Side-chain recognition between a minibinder and a bacterial tRNA/rRNA methyltransferase

The target, a bacterial tRNA/rRNA methyltransferase or one domain of it, has the sequence: MSYFVYIILCDNNRYYVGHTNNLESRFSRHLQKTGAKFTAQNKPIKILWQQEFNSEIEAIKREKQIKGWTKAKKEKLINKIWD

The starting binder, of 94 residues, is: SRVRRRIRRLRRRFLKSSPSARRKARRRIRELRRAFEAGDSEAIQAAMMGVFKDDYGEPERQFLFYLTILAQRLSSKSPEERELFIRELKKAEQ

Structure prediction before any mutation:
């Protein structure tokens, strides 16, 4: 079973961090404003980053880690695409 | 790379689809490549919305969705990084 941690850009120029087992469905829910309060109040624009995990526990740990980062540190992760 | 491994996994699943399902998805991949090469951010966004609106099997939808995510992320990157993605799109549309 695959799990994903992701970063979404919203129209207030801020980042939303979440996790899911179905990224397509979760992003669609964010667009429909049923995904989270933050994305209901701030329109999601695009997915800036994702990472796949085999374990939900590992995904949750990664999500929590990234949520604690500054915007600048998140941007370093976002900008490194081909690695 | 992690990105290339993900593309290859998704493509492998996609290649097991019927010939008609593959043709439909390949047509959309070509459109995405052309939009990406042109720097047409509106066309790339429309391709993303089409993944949700159009009738695809799950392997095709997952592959297309991931490719559109990459197109959006890479649209503002260096020509070198963009060219790497164009190569992947050309492989995917074959």
């Amino acid at each position: 079973m695959s799990y994903f941690v992701y970063i979404i850009l919203c129209d207030n120029n801020r980042y939303y961090v979440g996790h899911t087992n179905n990224l397509e469905s979760r992003f669609s829910r964010h667009l429909q404003k049923t995904g989270a309060k933050f994305t209901a109040q701030n329109k999601p624009i695009k997915i800036l980053w994702q990472q796949e995990f085999n374990s939900e526990i590992e995904a949750i740990k990664r999500e929590k880690q990234i949520k604690g980062w500054t915007k600048a540190k998140k941007e370093k992760l976002i900008n490194k695409i081909w690695d | 790379s992690r990105v290339r491994r993900r593309i290859r996994r998704l493509r492998r699943r996609f290649l097991k689809s019927s010939p008609s399902a593959r043709r439909k998805a390949r047509r959309r991949i070509r459109e995405l490549r052309r939009a990406f090469e042109a720097g047409d951010s509106e066309a790339i966004q429309a391709a993303m919305m089409g993944v949700f609106k159009d009738d695809y099997g799950e392997p095709e939808r997952q592959f297309l969705f991931y490719l559109t995510i990459l197109a959006q992320r890479l649209s503002s990157k260096s020509p070198e990084e963009r060219e790497l993605f164009i190569r992947e799109l050309k492989k995917a549309e074959q």

The site on the target includes a helical face from Leu23 to Leu31, strands carrying Phe4 and Ile45 through Glu52, and a C-terminal stretch with Ile81 and Trp82. None of these binders has been made or assayed; structures and binding effects alike are computed. Each mutant is built from the incumbent, the best design up to that point, and compared with it.

The first mutant puts arginine in place of binder Met49, which grazes target Leu31 from helix 3. The result is a predicted gain, and the mutant becomes the incumbent. Arg49 makes no stable contact, and binder Phe52 loses touch with target Phe27. A charged side chain may suit this marginal position, but the contacts do not explain the gain.

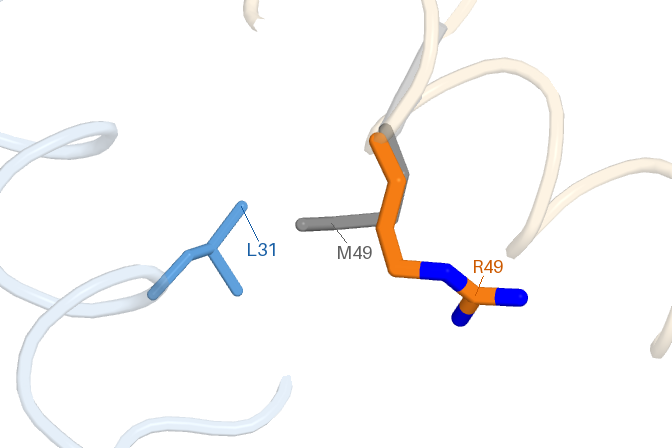
Arginine in place of binder Met49 near target Leu31, with the old side chain gray, the new one orange and the target's residues blue. Each close-up shows one of several predicted models, with close polar atoms joined by dashes; the description keeps to bonds found in a majority of the models.

The second mutant has leucine in place of binder Tyr56, a loop residue with no lasting hold on the target. Predicted binding is essentially unchanged, and the incumbent stays. Leucine makes no stable contact either, which probably explains the indifference.

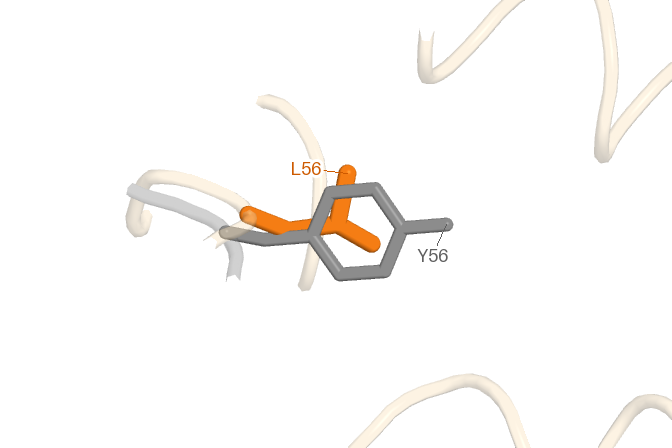
Leucine in place of binder Tyr56, with no target residue near enough to draw.

The third mutant puts tryptophan in place of binder Tyr66, which lies against target Gln50, and arginine in place of Lys77, which hydrogen-bonds to target Asn79 and touches Ile81. A predicted loss follows, and neither edit is kept. Trp66 reaches target Phe4 and Leu23 as well as Gln50, while Arg77 bonds to the Asn79 backbone. Binder Phe52 regains target Phe27, but binder Glu81, Leu84 and Phe85 all let go of target Trp82. Their release may outweigh the additions, though neither edit can be singled out.

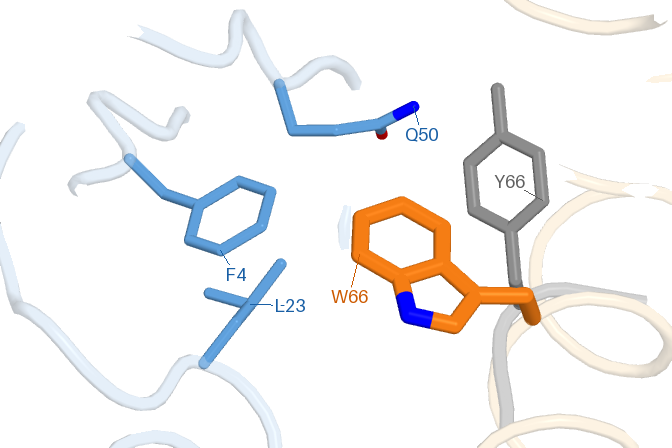
Tryptophan in place of binder Tyr66, with target Phe4, Leu23 and Gln50.

The fourth mutant has alanine in place of binder Met48, glutamine in place of Arg73 and arginine in place of Leu84. Met48 rests on target Phe27 and Leu84 on target Trp82; Arg73 hydrogen-bonds to the backbone of target Leu48 and Ile78 and lies against Leu48 and Ile81. The predicted loss is large, and no reliable complex emerges. Glutamine may be too short to bridge the two backbone sites, but two nonpolar contacts are altered too.

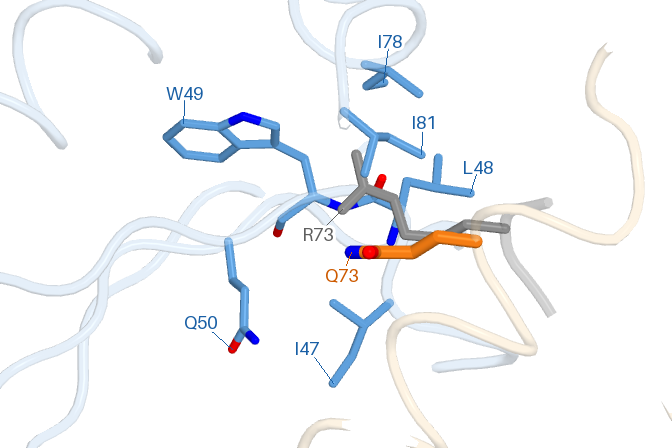
Glutamine in place of binder Arg73, with target Ile47 through Gln50, Ile78 and Ile81.

The fifth mutant puts glutamate in place of that bridging Arg73 and glutamine in place of binder Leu70, which skims target Ile81. It suffers a large predicted loss and cannot be placed dependably on the target. A carboxylate cannot donate hydrogen bonds to backbone carbonyls as arginine does. Both mutants lacking Arg73 fare badly, which suggests an anchor, although neither isolates it.

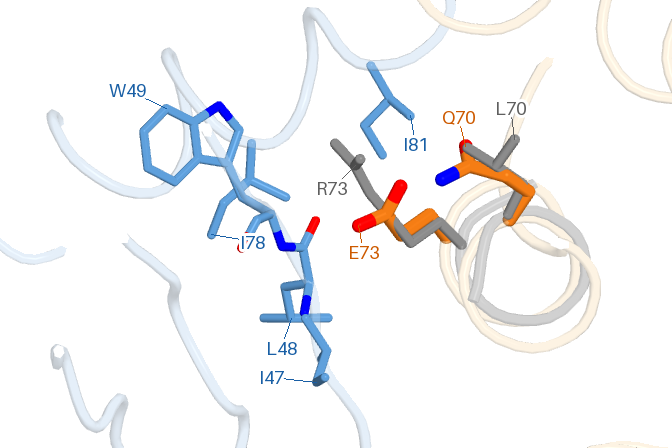
Glutamate and glutamine in place of binder Arg73 and Leu70, with target Ile47 through Trp49, Ile78 and Ile81.

In the sixth mutant, tyrosine stands in place of binder Arg2, which brushes target Gln51, and phenylalanine in place of Val3, which touches target Trp82. This brings a large predicted loss and leaves the binding geometry uncertain. One or both rings may be too bulky where helix 1 meets the target.

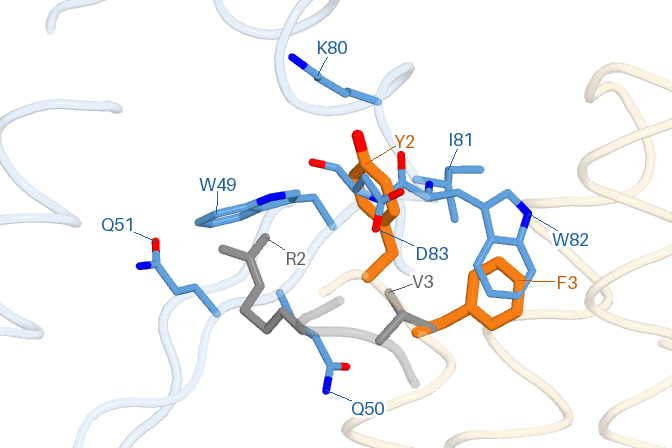
Tyrosine and phenylalanine in place of binder Arg2 and Val3, overlaid on the incumbent's pose, with target Trp49 through Gln51 and Lys80 through Asp83.

The seventh mutant has serine in place of binder Phe65, which covers target Leu23, Glu24, Phe27 and Ile47, and arginine in place of Leu84, beside target Trp82. The predicted loss is large, with no trustworthy model of the complex. Serine would leave a mostly nonpolar patch uncovered, but Arg84 also appears in the fourth mutant and could share the blame.

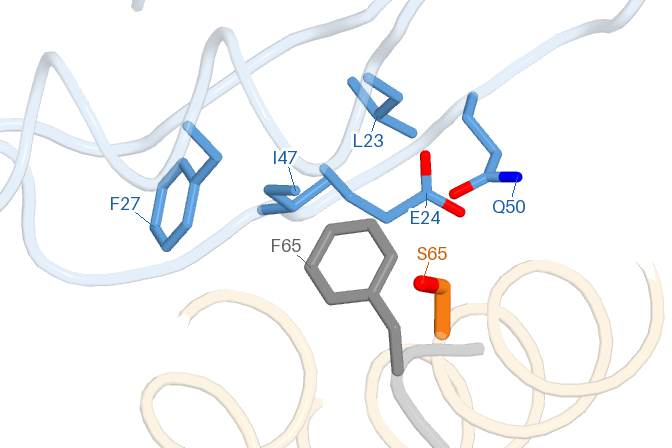
Serine in place of binder Phe65, with target Leu23, Glu24, Phe27, Ile47 and Gln50.

The eighth mutant puts tyrosine in place of binder Leu74, which nestles against target Ile81 and Trp82. This one edit causes a large predicted loss, and the binder finds no convincing position. The likely reason is fit: a space that suits a branched aliphatic side chain may not accept a longer, rigid ring with a polar tip.

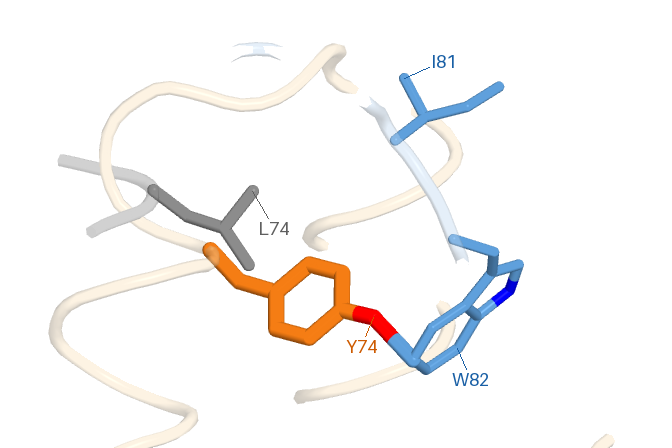
Tyrosine in place of binder Leu74, with target Ile81 and Trp82.

The ninth mutant has tryptophan in place of binder Arg6, which touches target Phe4 and forms a salt bridge with target Glu52. The outcome is a predicted loss, so arginine stays. Trp6 contacts target Ser2, Phe4 and Glu52, and binder Phe52 recovers target Phe27, but the salt bridge is gone. Charge pairing appears to be worth more here than extra surface.

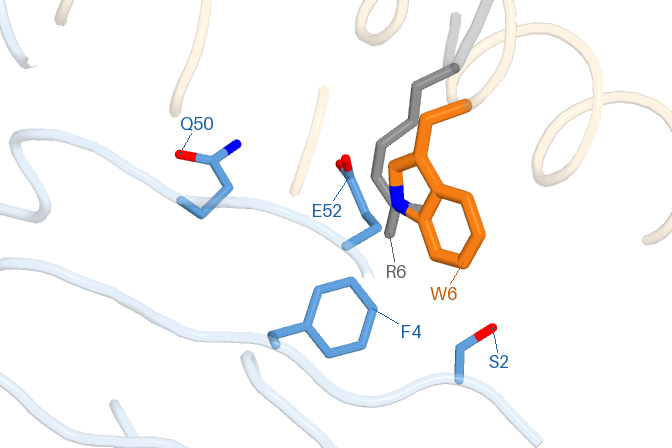
Tryptophan in place of binder Arg6, with target Ser2, Phe4, Gln50 and Glu52.

The tenth mutant puts leucine in place of both binder Phe52 and Tyr56, and arginine in place of Lys77. Phe52 lies on target Glu24, Ser28 and Leu31, Tyr56 has no partner, and Lys77 meets target Asn79 and Ile81. Together they give a predicted gain, and all three enter the incumbent. Leu52 trades target Leu31 for Phe27, while Arg77 keeps Ile81 and hydrogen-bonds to both the backbone and side chain of Asn79. Since Leu56 was neutral alone, the benefit probably comes from a better-seated residue 52, arginine's additional hydrogen bonding, or both.

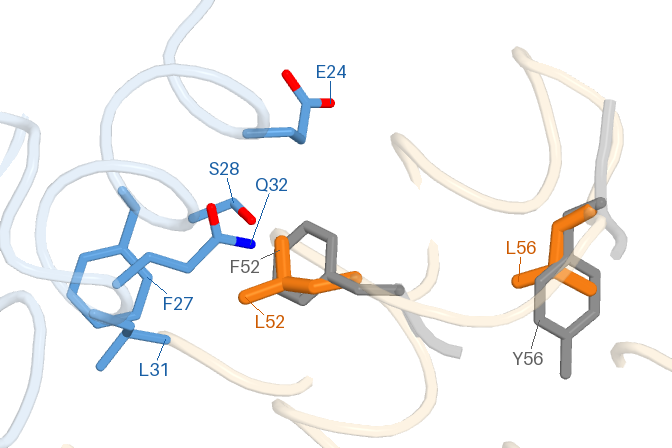
Leucine in place of binder Phe52 and Tyr56, with target Glu24, Phe27, Ser28, Leu31 and Gln32.

The eleventh mutant has asparagine in place of binder Gln62, which only grazes target Glu24. Removing one methylene produces a large predicted loss, and the edit is dropped. Asn62 grazes Glu24 just as before, so the contacts offer no explanation. Asparagine's lower helix propensity could unsettle helix 4, but that is conjecture.

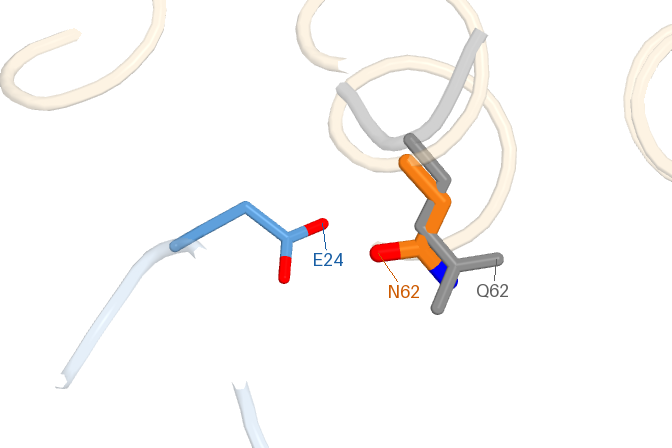
Asparagine in place of binder Gln62, with target Glu24.

The twelfth mutant puts phenylalanine in place of binder Met48, methionine in place of Leu52 and lysine in place of Arg77. The first two residues share target Phe27, Leu52 also touches target Glu24 and Ser28, and Arg77 grips target Asn79. A predicted loss leaves the incumbent standing. Phe48 adds target Ile47, Met52 adds target Leu31, and binder Arg61 pairs with target Glu24. However, Lys77 lacks the backbone hydrogen bond, and binder Phe65 loses target Phe27, perhaps crowded out. Either could account for the loss.

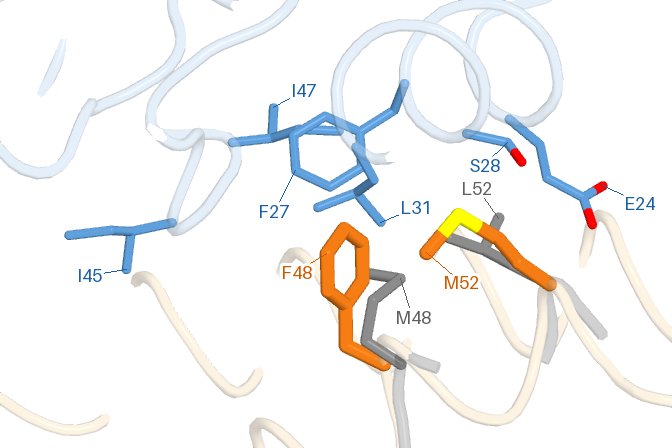
Methionine and phenylalanine in place of binder Leu52 and Met48, with target Glu24, Phe27, Ser28, Leu31, Ile45 and Ile47.

The thirteenth mutant has tyrosine in place of binder Leu70, serine in place of Leu74 and valine in place of Leu84. These leucines line target Ile81 and Trp82, Leu70 only marginally. A large predicted loss results, without a credible docked structure. Shrinking residues 74 and 84 plausibly strips cover from Trp82, while Tyr70 may add crowding.

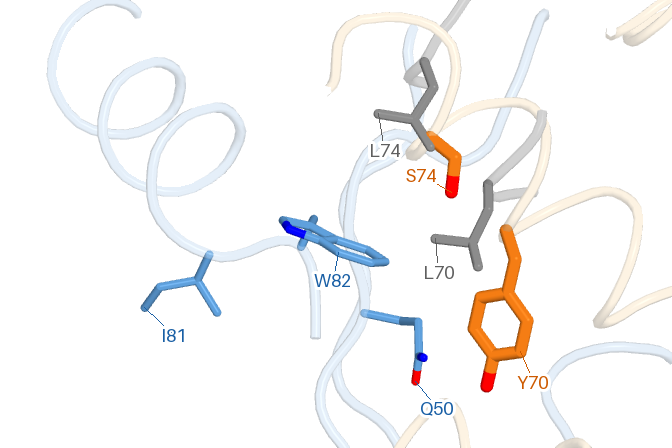
Serine and tyrosine in place of binder Leu74 and Leu70, with target Gln50, Ile81 and Trp82.

The fourteenth mutant puts alanine in place of binder Leu52, which sits on the target's helical face, glutamate in place of Leu70, near target Ile81, and aspartate in place of Leu74, against Ile81 and Trp82. The predicted loss is large, and the arrangement of the chains remains unresolved. Carboxylates are costly to bury against nonpolar groups, and alanine offers little surface, so several causes are possible.

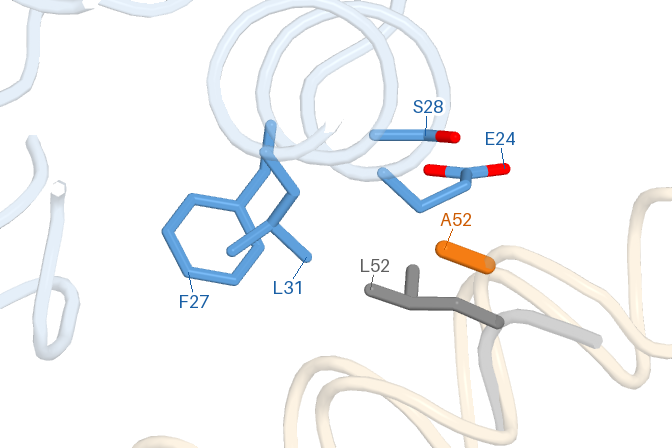
Alanine in place of binder Leu52, with target Glu24, Phe27, Ser28 and Leu31.

The fifteenth mutant has aspartate in place of binder Ser76, a loop residue without a stable partner, and methionine in place of Phe85, which leans on target Trp82. The pair yields a predicted gain and is carried forward. Asp76 stays clear of the target, Met85 keeps the Trp82 contact, and binder Arg61 gains a salt bridge to target Glu24. Flexible methionine may fit the indole better, or aspartate may steady the loop; the two effects are not separated.

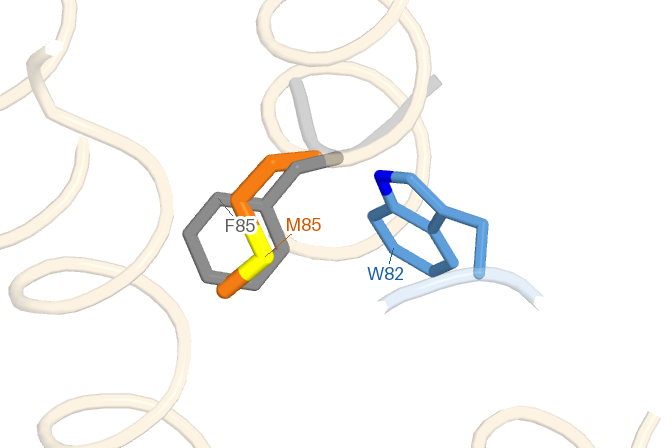
Methionine in place of binder Phe85, with target Trp82.

The sixteenth mutant puts serine in place of binder Gln45 and alanine in place of Lys53, two helix 3 residues that do not steadily engage the target. There is no appreciable predicted change, and the incumbent is retained. The replacements make no stable contacts either, so both positions seem peripheral.

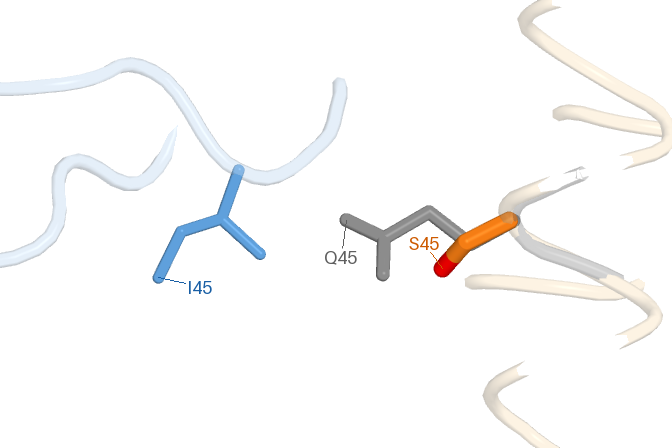
Serine in place of binder Gln45, with target Ile45.

The best design is thus the fifteenth mutant, carrying Arg49, Leu52, Leu56, Asp76, Arg77 and Met85. It shows a large predicted gain over the start, and its interface is modelled with confidence. Its sequence is: SRVRRRIRRLRRRFLKSSPSARRKARRRIRELRRAFEAGDSEAIQAAMRGVLKDDLGEPERQFLFYLTILAQRLSDRSPEERELMIRELKKAEQ

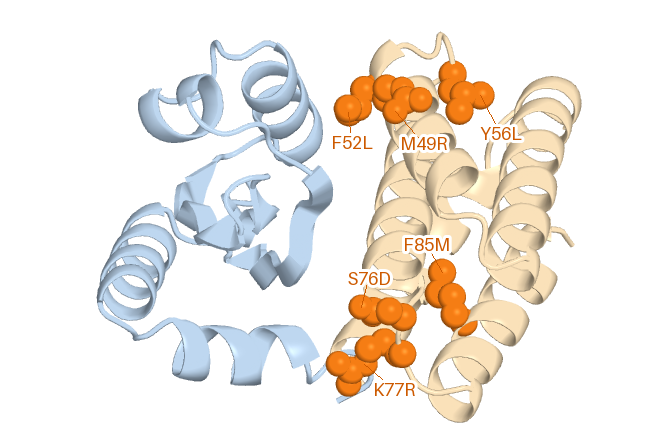
The final complex, with the target pale blue, the binder pale orange and side chains that differ from the start as orange spheres.

The predictions favor a binder that surrounds target Ile81 and Trp82 with moderately sized nonpolar side chains: leucine at binder position 74 above all, with Val3, Leu84 and Met85. The target's helical face and neighboring Ile47 appear to want nonpolar cover too, supplied by binder Met48, Leu52, Phe65 and Ile69. Arginines provide the main polar anchors: binder Arg73 to the backbone of target Leu48 and Ile78, Arg77 to target Asn79, Arg6 and Arg9 to target Glu52, and Arg61 to target Glu24.

The predictions argue against tyrosine at binder position 74, tryptophan at 6 and asparagine at 62. Less directly, since the edits came in groups, they discourage replacing Arg73, adding bulk at 2, 3, 48 or 66, and putting small polar or charged residues at 65, 74 or 84. In these models, touching more of the target does not by itself improve a design.